# Tuning a minibinder's interface with a helix-turn-helix regulator

The target was a helix-turn-helix transcriptional regulator from Bacteroidota, possibly a single domain of that protein.

Target sequence: MIENVCHKKEIMAIHDSMDVLSGKWKISILSSMCYYKERRFSDILNDLKGISNKQLSKELKELEQNKLVERTVLNTQPVAVNYKLTEYGWTLQDIIYNLANWGEKHRQVIFGDR

Starting minibinder, 93 residues: SLEALLRRLAAAETQQQFASALLRALHVVIMDDSLSEAQREERTREVNRFALEVARSRSGEQRRDFVHALSIIFRMKQAPEENRRELAEIANQ

Structure prediction before any mutation:
Amino acid sequence: MIENVCHKKEIMAIHDSMDVLSGKWKISILSSMCYYKERRFSDILNDLKGISNKQLSKELKELEQNKLVERTVLNTQPVAVNYKLTEYGWTLQDIIYNLANWGEKHRQVIFGDR
Amino acid sequence: SLEALLRRLAAAETQQQFASALLRALHVVIMDDSLSEAQREERTREVNRFALEVARSRSGEQRRDFVHALSIIFRMKQAPEENRRELAEIANQ
Repeated sequence: MIENVCHKKEIMAIHDSMDVLSGKWKISILSSMCYYKERRFSDILNDLKGISNKQLSKELKELEQNKLVERTVLNTQPVAVNYKLTEYGWTLQDIIYNLANWGEKHRQVIFGDR
Repeated sequence: SLEALLRRLAAAETQQQFASALLRALHVVIMDDSLSEAQREERTREVNRFALEVARSRSGEQRRDFVHALSIIFRMKQAPEENRRELAEIANQ
């Protein structure tokens, strides 16, 4: 009984993480941002081949709502919008690296030298 | 500090320790408001070069692990061609 409760809490925590990070694009967007102080919309768009403008805008809004990304409108001509990881967003950097590491190993298992 | 993180990078024994130290060192450079864009780019290149030298100093599985970590991090940042070429040379040794 107690063991089932502990395991269930771990599964619920994983679900909470996926509620924030799930989908085709969110991890990739964060990865595009995690080695730069700030990025323009177009910089992120160019990094993520195949994403539409509308989808990227939606994804960035959701990341902002979860406090992972900060959007700043610059007082420039023409008006520019900058995106950057918040201090909280930067805590995901090691997670993103570990996902990439696992994905590389997975690719080797499926398509690699074996 | 950057100096402390570079010391931890050189002392790393595992892939995770190596990757974490490198990522944090690069983060310090990225967030340093005192650097111009050109200075930030040069400092980043220097950190990458130092990490390459650390990997070069190792052998066996540890060297392979560090080379693997570098391949991931350099790809994510689209590291300069000279850094990527040096990585490829280390990987073939």

The site comprised the target's loop residues Tyr35, Tyr36 and Lys37 and a helical stretch from Trp90 to Lys105. The binder met it mainly with helices 2 and 4, both of which touched the target's Tyr97 and Asn101.

All structures and binding outcomes here were predicted from models of the complex, and none was measured. Each trial made substitutions in the template, meaning the best design up to that point, and was compared with it.

## Trial 1: Met31Pro, Asp33Glu and Met76Leu

Together, Met31Pro, Asp33Glu and Met76Leu decreased predicted affinity. In helix 2, position 31 moved from the target's Lys37 to Trp90, while in helix 4, position 76 traded Tyr35 for Ile96 and Ala100. The binder's loop residue Glu33 kept the salt bridge to Lys37 and added one to Lys84. Proline may have strained the helix, but no substitution was tested separately.

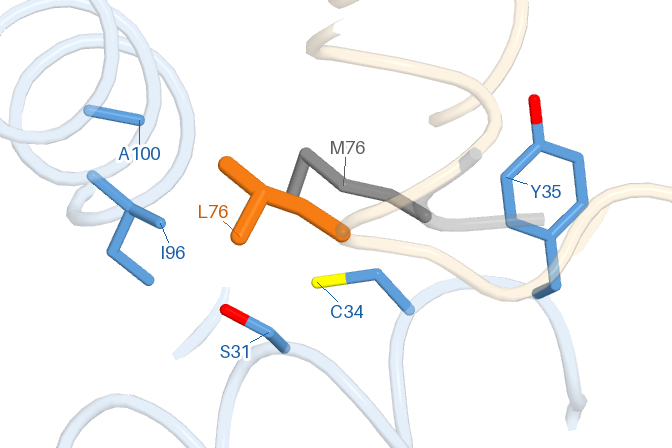
Met76Leu near the target's Tyr35, Ile96 and Ala100, with the old side chain in gray, the new one in orange and target residues in blue. Each close-up shows one of several predicted models, with close polar atoms joined by dashes; the description keeps to bonds found in a majority of the models.

## Trial 2: Gln78His

Gln78His left predicted affinity essentially unchanged. The binder's loop glutamine had only grazed the target's Asp47, whereas histidine hydrogen-bonded to it. An extra bond is not automatically a gain, since polar groups give up bonds to water to form it.

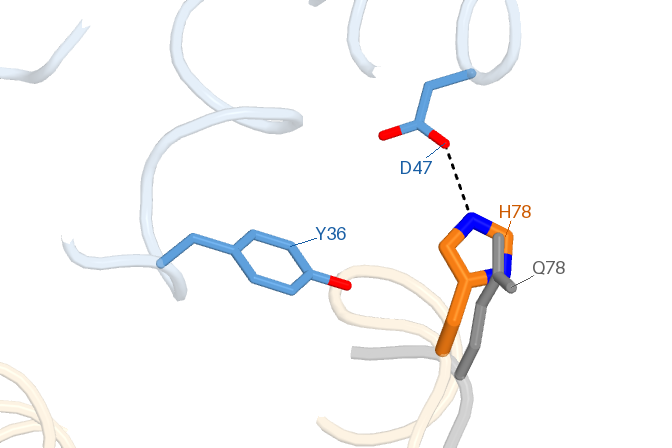
Gln78His beside the target's Tyr36 and Asp47.

## Trial 3: His27Tyr

The predicted effect of His27Tyr was neutral. Both rings packed from helix 2 against the target's Trp90, suggesting that either aromatic side chain could serve.

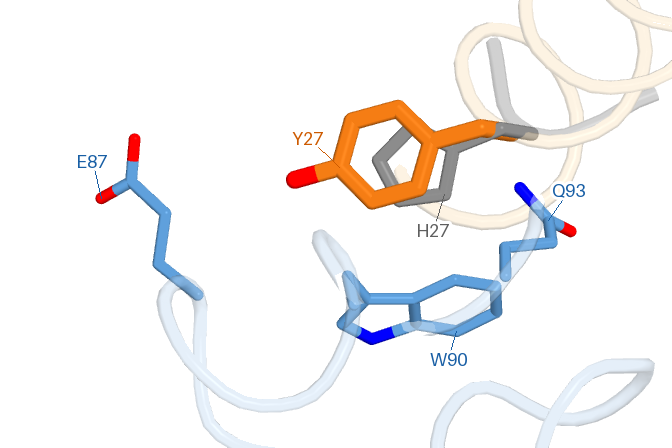
His27Tyr with the target's Glu87, Trp90 and Gln93.

## Trial 4: Gln16Asn

Gln16Asn scored about level with the template. Glutamine in helix 2 had brushed the target's Asn98, and the shorter asparagine made similarly faint contact with Tyr97 and Asn98. Little seemed to depend on this position.

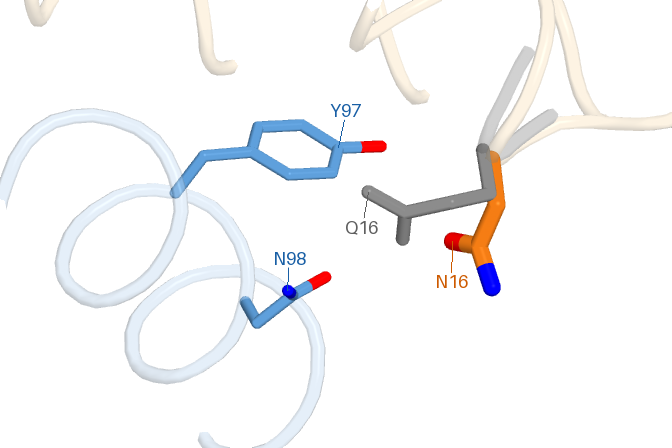
Gln16Asn near the target's Tyr97 and Asn98.

## Trial 5: Gln15Glu, Lys77Ala and Gln78His

Predicted affinity increased with Gln15Glu, Lys77Ala and Gln78His. Glu15 in helix 2 preserved glutamine's hydrogen bonds to the target's Tyr97 and Asn101, and its negative charge added a salt bridge to Lys105. Ala77 in helix 4 packed against Tyr35 as lysine had, and His78 exchanged a faint contact with Asp47 for a hydrogen bond to Tyr36.

Because Gln78His alone had been neutral, the new salt bridge or the removal of the lysine seemed likelier explanations, though neither was isolated. All three substitutions entered the template.

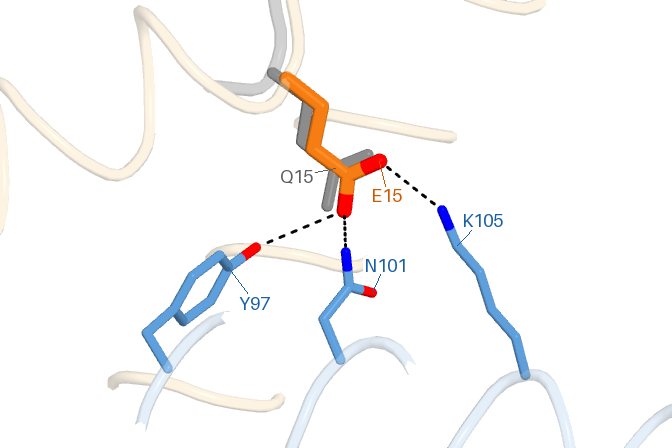
Gln15Glu with the target's Tyr97, Asn101 and Lys105.

## Trial 6: Ala77Tyr

Ala77Tyr was expected to hurt binding. Tyrosine lay against the target's Tyr35 just as alanine had, but the binder's neighboring His78 lost its hydrogen bond to Tyr36. The bulky ring may have displaced the adjoining loop.

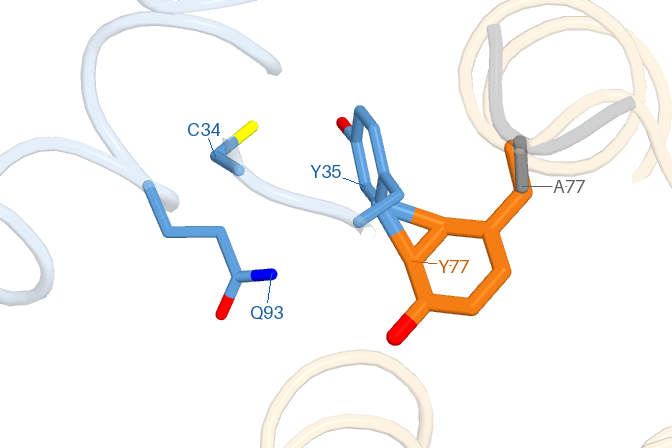
Ala77Tyr with the target's Cys34, Tyr35 and Gln93.

## Trial 7: Ser20Ala, Asp33Asn and Ala77Pro

The combination of Ser20Ala, Asp33Asn and Ala77Pro scored far below the template. Position 20 in helix 2 lost its light touch on the target's Asp94, and uncharged Asn33 reduced the salt bridge with Lys37 to a hydrogen bond. Position 77 shifted from Tyr35 to Tyr36, and the binder's Ile72 left Glu104. Either the lost charge or a proline distorting helix 4 could have contributed.

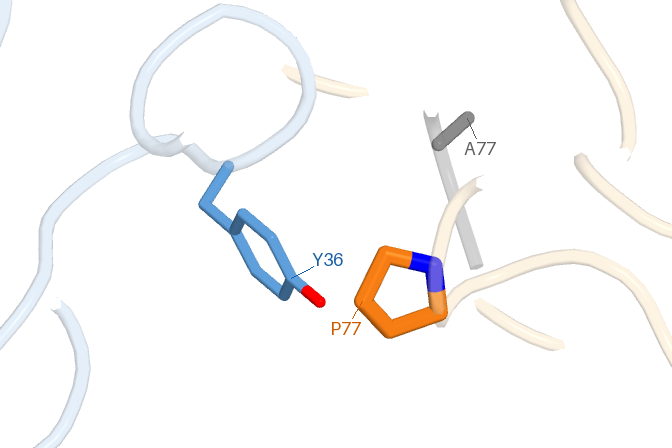
Ala77Pro beside the target's Tyr36, with the old binder laid onto the new pose.

## Trial 8: His27Val, Ala69Met and Ala77Val

His27Val, Ala69Met and Ala77Val sharply decreased predicted affinity. In the template, His27 rested on the target's Trp90, Ala69 in helix 4 grazed Tyr97, and Ala77 met Tyr35. The variant could not be placed reliably on the target, so its contacts offered no explanation. Valine's poor fit to helices and the added bulk at position 69 were both possible causes.

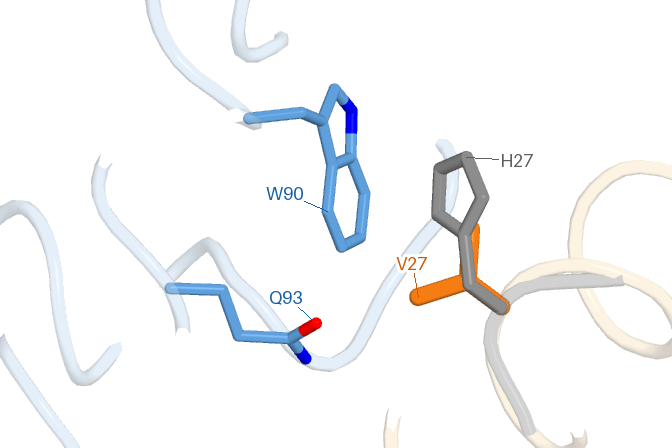
His27Val near the target's Trp90 and Gln93, with the variant laid onto the earlier design's pose.

## Trial 9: Leu23Tyr

Leu23Tyr made no appreciable difference to predicted affinity. Leucine in helix 2 had packed against the target's Tyr35, Gln93 and Tyr97. Tyrosine retained those partners and also packed against and hydrogen-bonded to Asp94. The contacts did not explain why this fuller interface brought no gain.

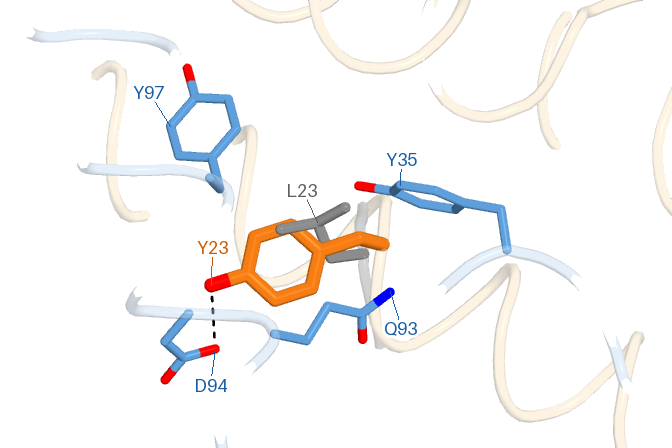
Leu23Tyr among the target's Tyr35, Gln93, Asp94 and Tyr97.

## Trial 10: His68Phe

His68Phe had a positive predicted effect. Histidine in helix 4 had hydrogen-bonded to the target's Asn101 and packed against Glu104. Phenylalanine gave up the bond but lay across Asn101, Glu104 and Lys105. Elsewhere, the binder's Leu26 gained packing against Tyr35, and Ala69 against Tyr97.

Glutamate and lysine carry nonpolar carbons beneath their charged tips, and a hydrophobic ring probably covered these better. Phe68 was carried forward.

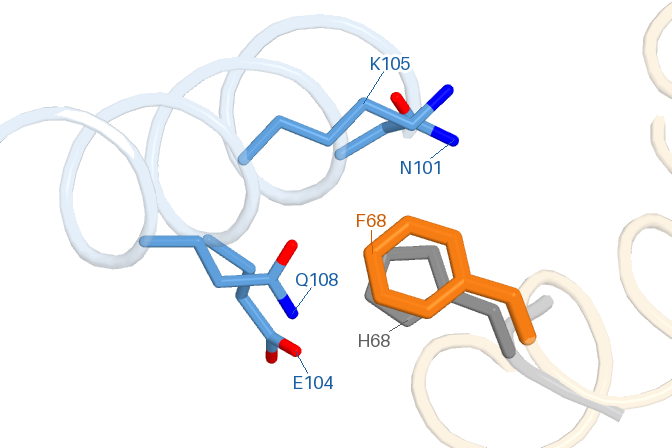
His68Phe with the target's Asn101, Glu104, Lys105 and Gln108.

## Trial 11: Ala19Gln and Leu23Ala

Ala19Gln with Leu23Ala scored above the template. Gln19 kept alanine's packing against the target's Tyr97 and added hydrogen bonds to Gln93 and Asp94. A turn along helix 2, Ala23 still met Tyr35 and Gln93, but lost leucine's contact with Tyr97 and its backbone hydrogen bond to Tyr35.

Shrinking one side chain may have made room for the other to reach its polar partners. Their separate contributions were unknown, and both joined the template.

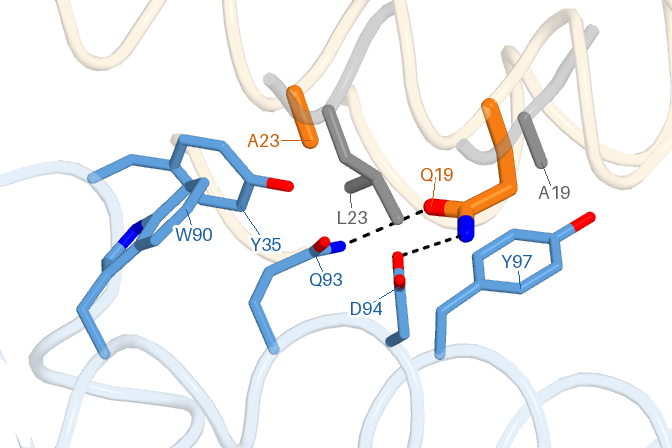
Ala19Gln and Leu23Ala with the target's Tyr35, Trp90, Gln93, Asp94 and Tyr97.

## Trial 12: Glu15Gln and Ala23Leu

Restoring two original residues through Glu15Gln and Ala23Leu caused a large decrease in predicted affinity. Gln15 kept the hydrogen bonds to the target's Tyr97 and Asn101 but lacked the salt bridge to Lys105. Leu23 regained Tyr97, while the binder's Gln19 lost its bonds to Gln93 and Asp94. This was consistent with leucine crowding Gln19, although the missing charge could also have mattered.

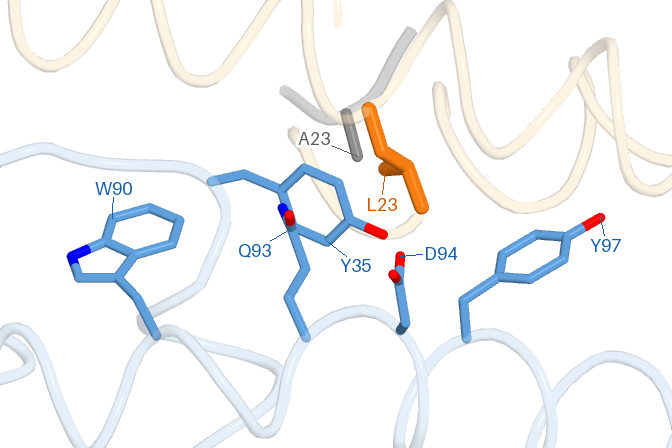
Ala23Leu among the target's Tyr35, Trp90, Gln93, Asp94 and Tyr97.

## Trial 13: Glu15Ile and Asp33Gln

The predicted effect of Glu15Ile and Asp33Gln was strongly negative. Nonpolar Ile15 could not replace glutamate's bonds to the target's Tyr97, Asn101 and Lys105, and made no lasting contact. Gln33 only skimmed Lys37, where aspartate had formed a salt bridge. The binder's Gln19 also lost its hydrogen bonds, so the damage seemed to spread beyond the substituted positions.

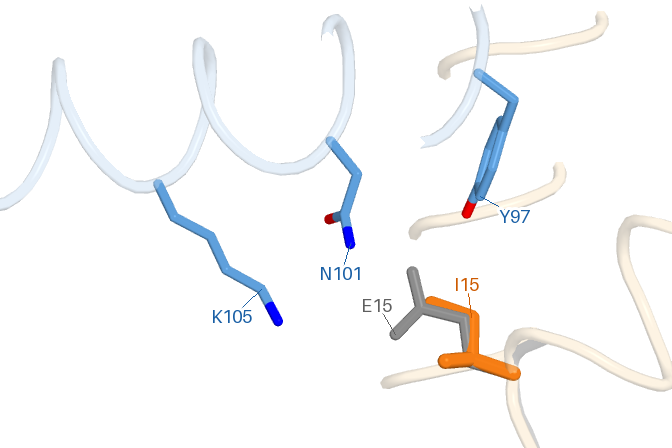
Glu15Ile near the target's Tyr97, Asn101 and Lys105.

## Trial 14: Gln16Ala, Ala23Ile and Phe68Glu

Predicted affinity fell steeply with Gln16Ala, Ala23Ile and Phe68Glu. Ala16 lost glutamine's marginal contacts. Ile23 added packing against the target's Tyr97, while the binder's Gln19 lost its bond to Gln93. Glu68 replaced the ring's broad packing with a salt bridge to Lys105, and the binder's Glu15 lost both that lysine and its bond to Asn101. The two glutamates may have competed for one partner, though the trial did not separate this from crowding at position 23.

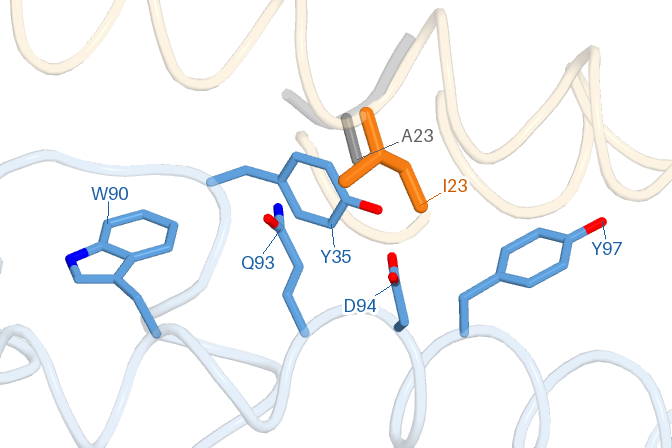
Ala23Ile among the target's Tyr35, Trp90, Gln93, Asp94 and Tyr97.

## Trial 15: Met31Gln

With Met31Gln, predicted affinity held roughly steady. Methionine had packed against the target's Lys37, whereas glutamine lightly touched Tyr36, Lys37, Lys84 and Glu87. The methionine's packing apparently contributed little.

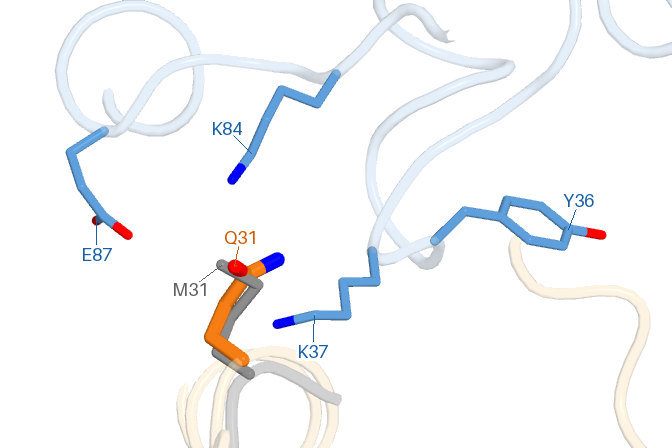
Met31Gln near the target's Tyr36, Lys37, Lys84 and Glu87.

## Trial 16: Ile30Gln and Ala77Tyr

Ile30Gln and Ala77Tyr together scored below the template. Isoleucine in helix 2 had spanned the target's Tyr35, Tyr36 and Lys37, but glutamine met only Tyr35. Tyr77 added Tyr36 to its packing, and the binder's His78 again lost its bond to that residue. Since Ala77Tyr alone had been unfavorable in an earlier template, the cost of Ile30Gln remained uncertain.

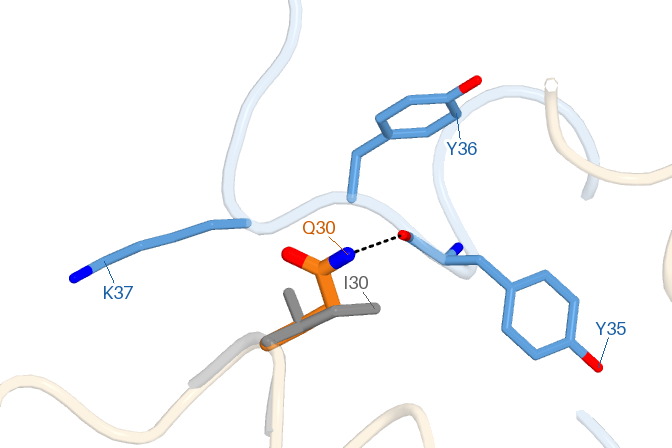
Ile30Gln beside the target's Tyr35, Tyr36 and Lys37.

## Trial 17: Ala69Phe

Ala69Phe was expected to hurt binding severely. Like alanine, phenylalanine packed against the target's Tyr97. However, the binder's Glu15 lost its hydrogen bond to that tyrosine, and Gln19 lost its bonds to Gln93 and Asp94. A large side chain on helix 4 probably disturbed the seating of helix 2.

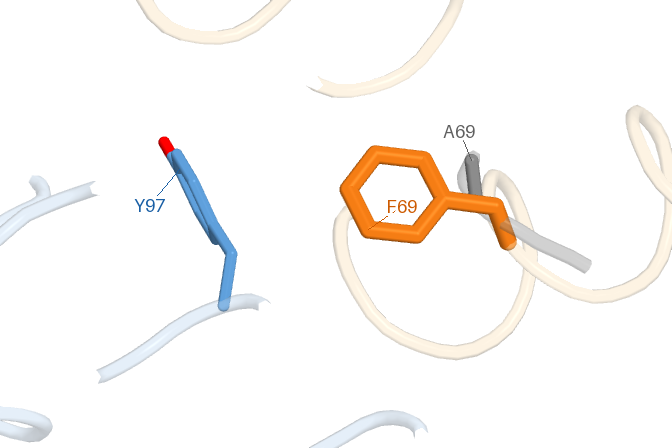
Ala69Phe against the target's Tyr97.

## Trial 18: Ala69Glu

Ala69Glu also scored far below the template. In place of alanine's packing, glutamate hydrogen-bonded to the target's Tyr97 and Asn101. The binder's Glu15 lost its bonds to those same residues, and Gln19 lost its bond to Gln93. Both aromatic and acidic replacements had thus disrupted the neighboring bonds, suggesting that space at position 69 was limited.

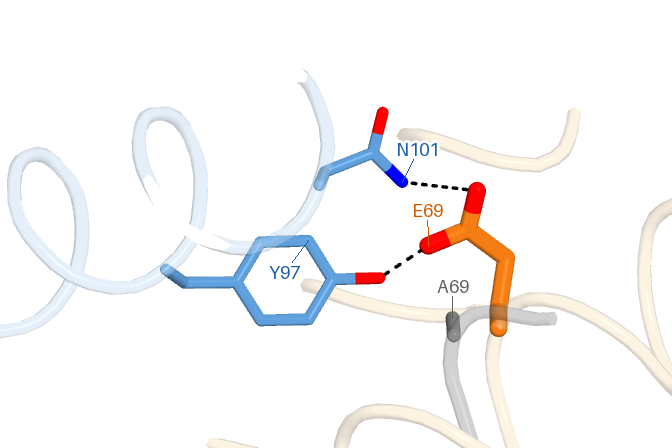
Ala69Glu with the target's Tyr97 and Asn101.

## The final design

The best design overall came from trial 11 and carried Gln15Glu, Ala19Gln, Leu23Ala, His68Phe, Lys77Ala and Gln78His. Its predicted affinity was far above that of the starting binder, and its interface was modeled with confidence.

Final sequence: SLEALLRRLAAAETEQQFQSALARALHVVIMDDSLSEAQREERTREVNRFALEVARSRSGEQRRDFVFALSIIFRMAHAPEENRRELAEIANQ

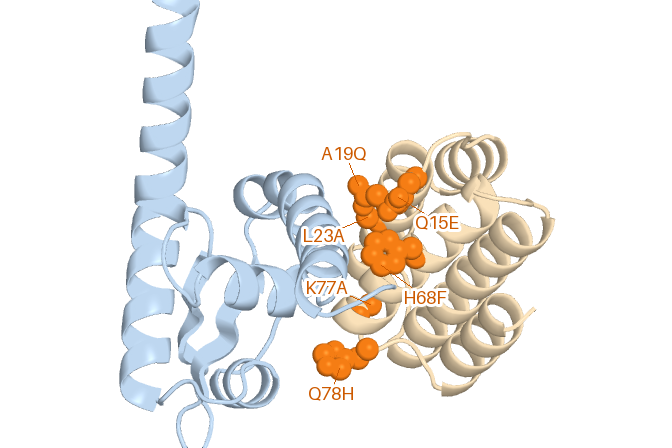
The whole final complex, with the target in pale blue, the binder in pale orange and side chains that differ from the start as orange spheres.

## What the predictions favored against this target

On binder helix 2, the predictions favored glutamate at position 15, bonding to the target's Tyr97, Asn101 and Lys105, and glutamine at 19, bonding to Gln93 and Asp94, paired with a small alanine at 23. Every later variant that lost the bond from Gln19 to Gln93 scored much lower. On helix 4, they favored a hydrophobic ring at 68 and alanine at 69, with Ile72 and Ile73 packing against the target's Tyr97.

Around the target's Tyr35 to Lys37 loop, the preferred design kept nonpolar Ile30, Met76 and Ala77, plus acidic Asp33, although much of that evidence came from combined substitutions. Binder positions 16, 27, 31 and 78 tolerated the single substitutions tried.

The predictions argued against larger residues at 69, tyrosine at 77 and acidic side chains that competed for Glu15's partners. Less directly, they disfavored bulk at 23 beside Gln19, loss of the charge at 15 or 33, and prolines in the contacting helices.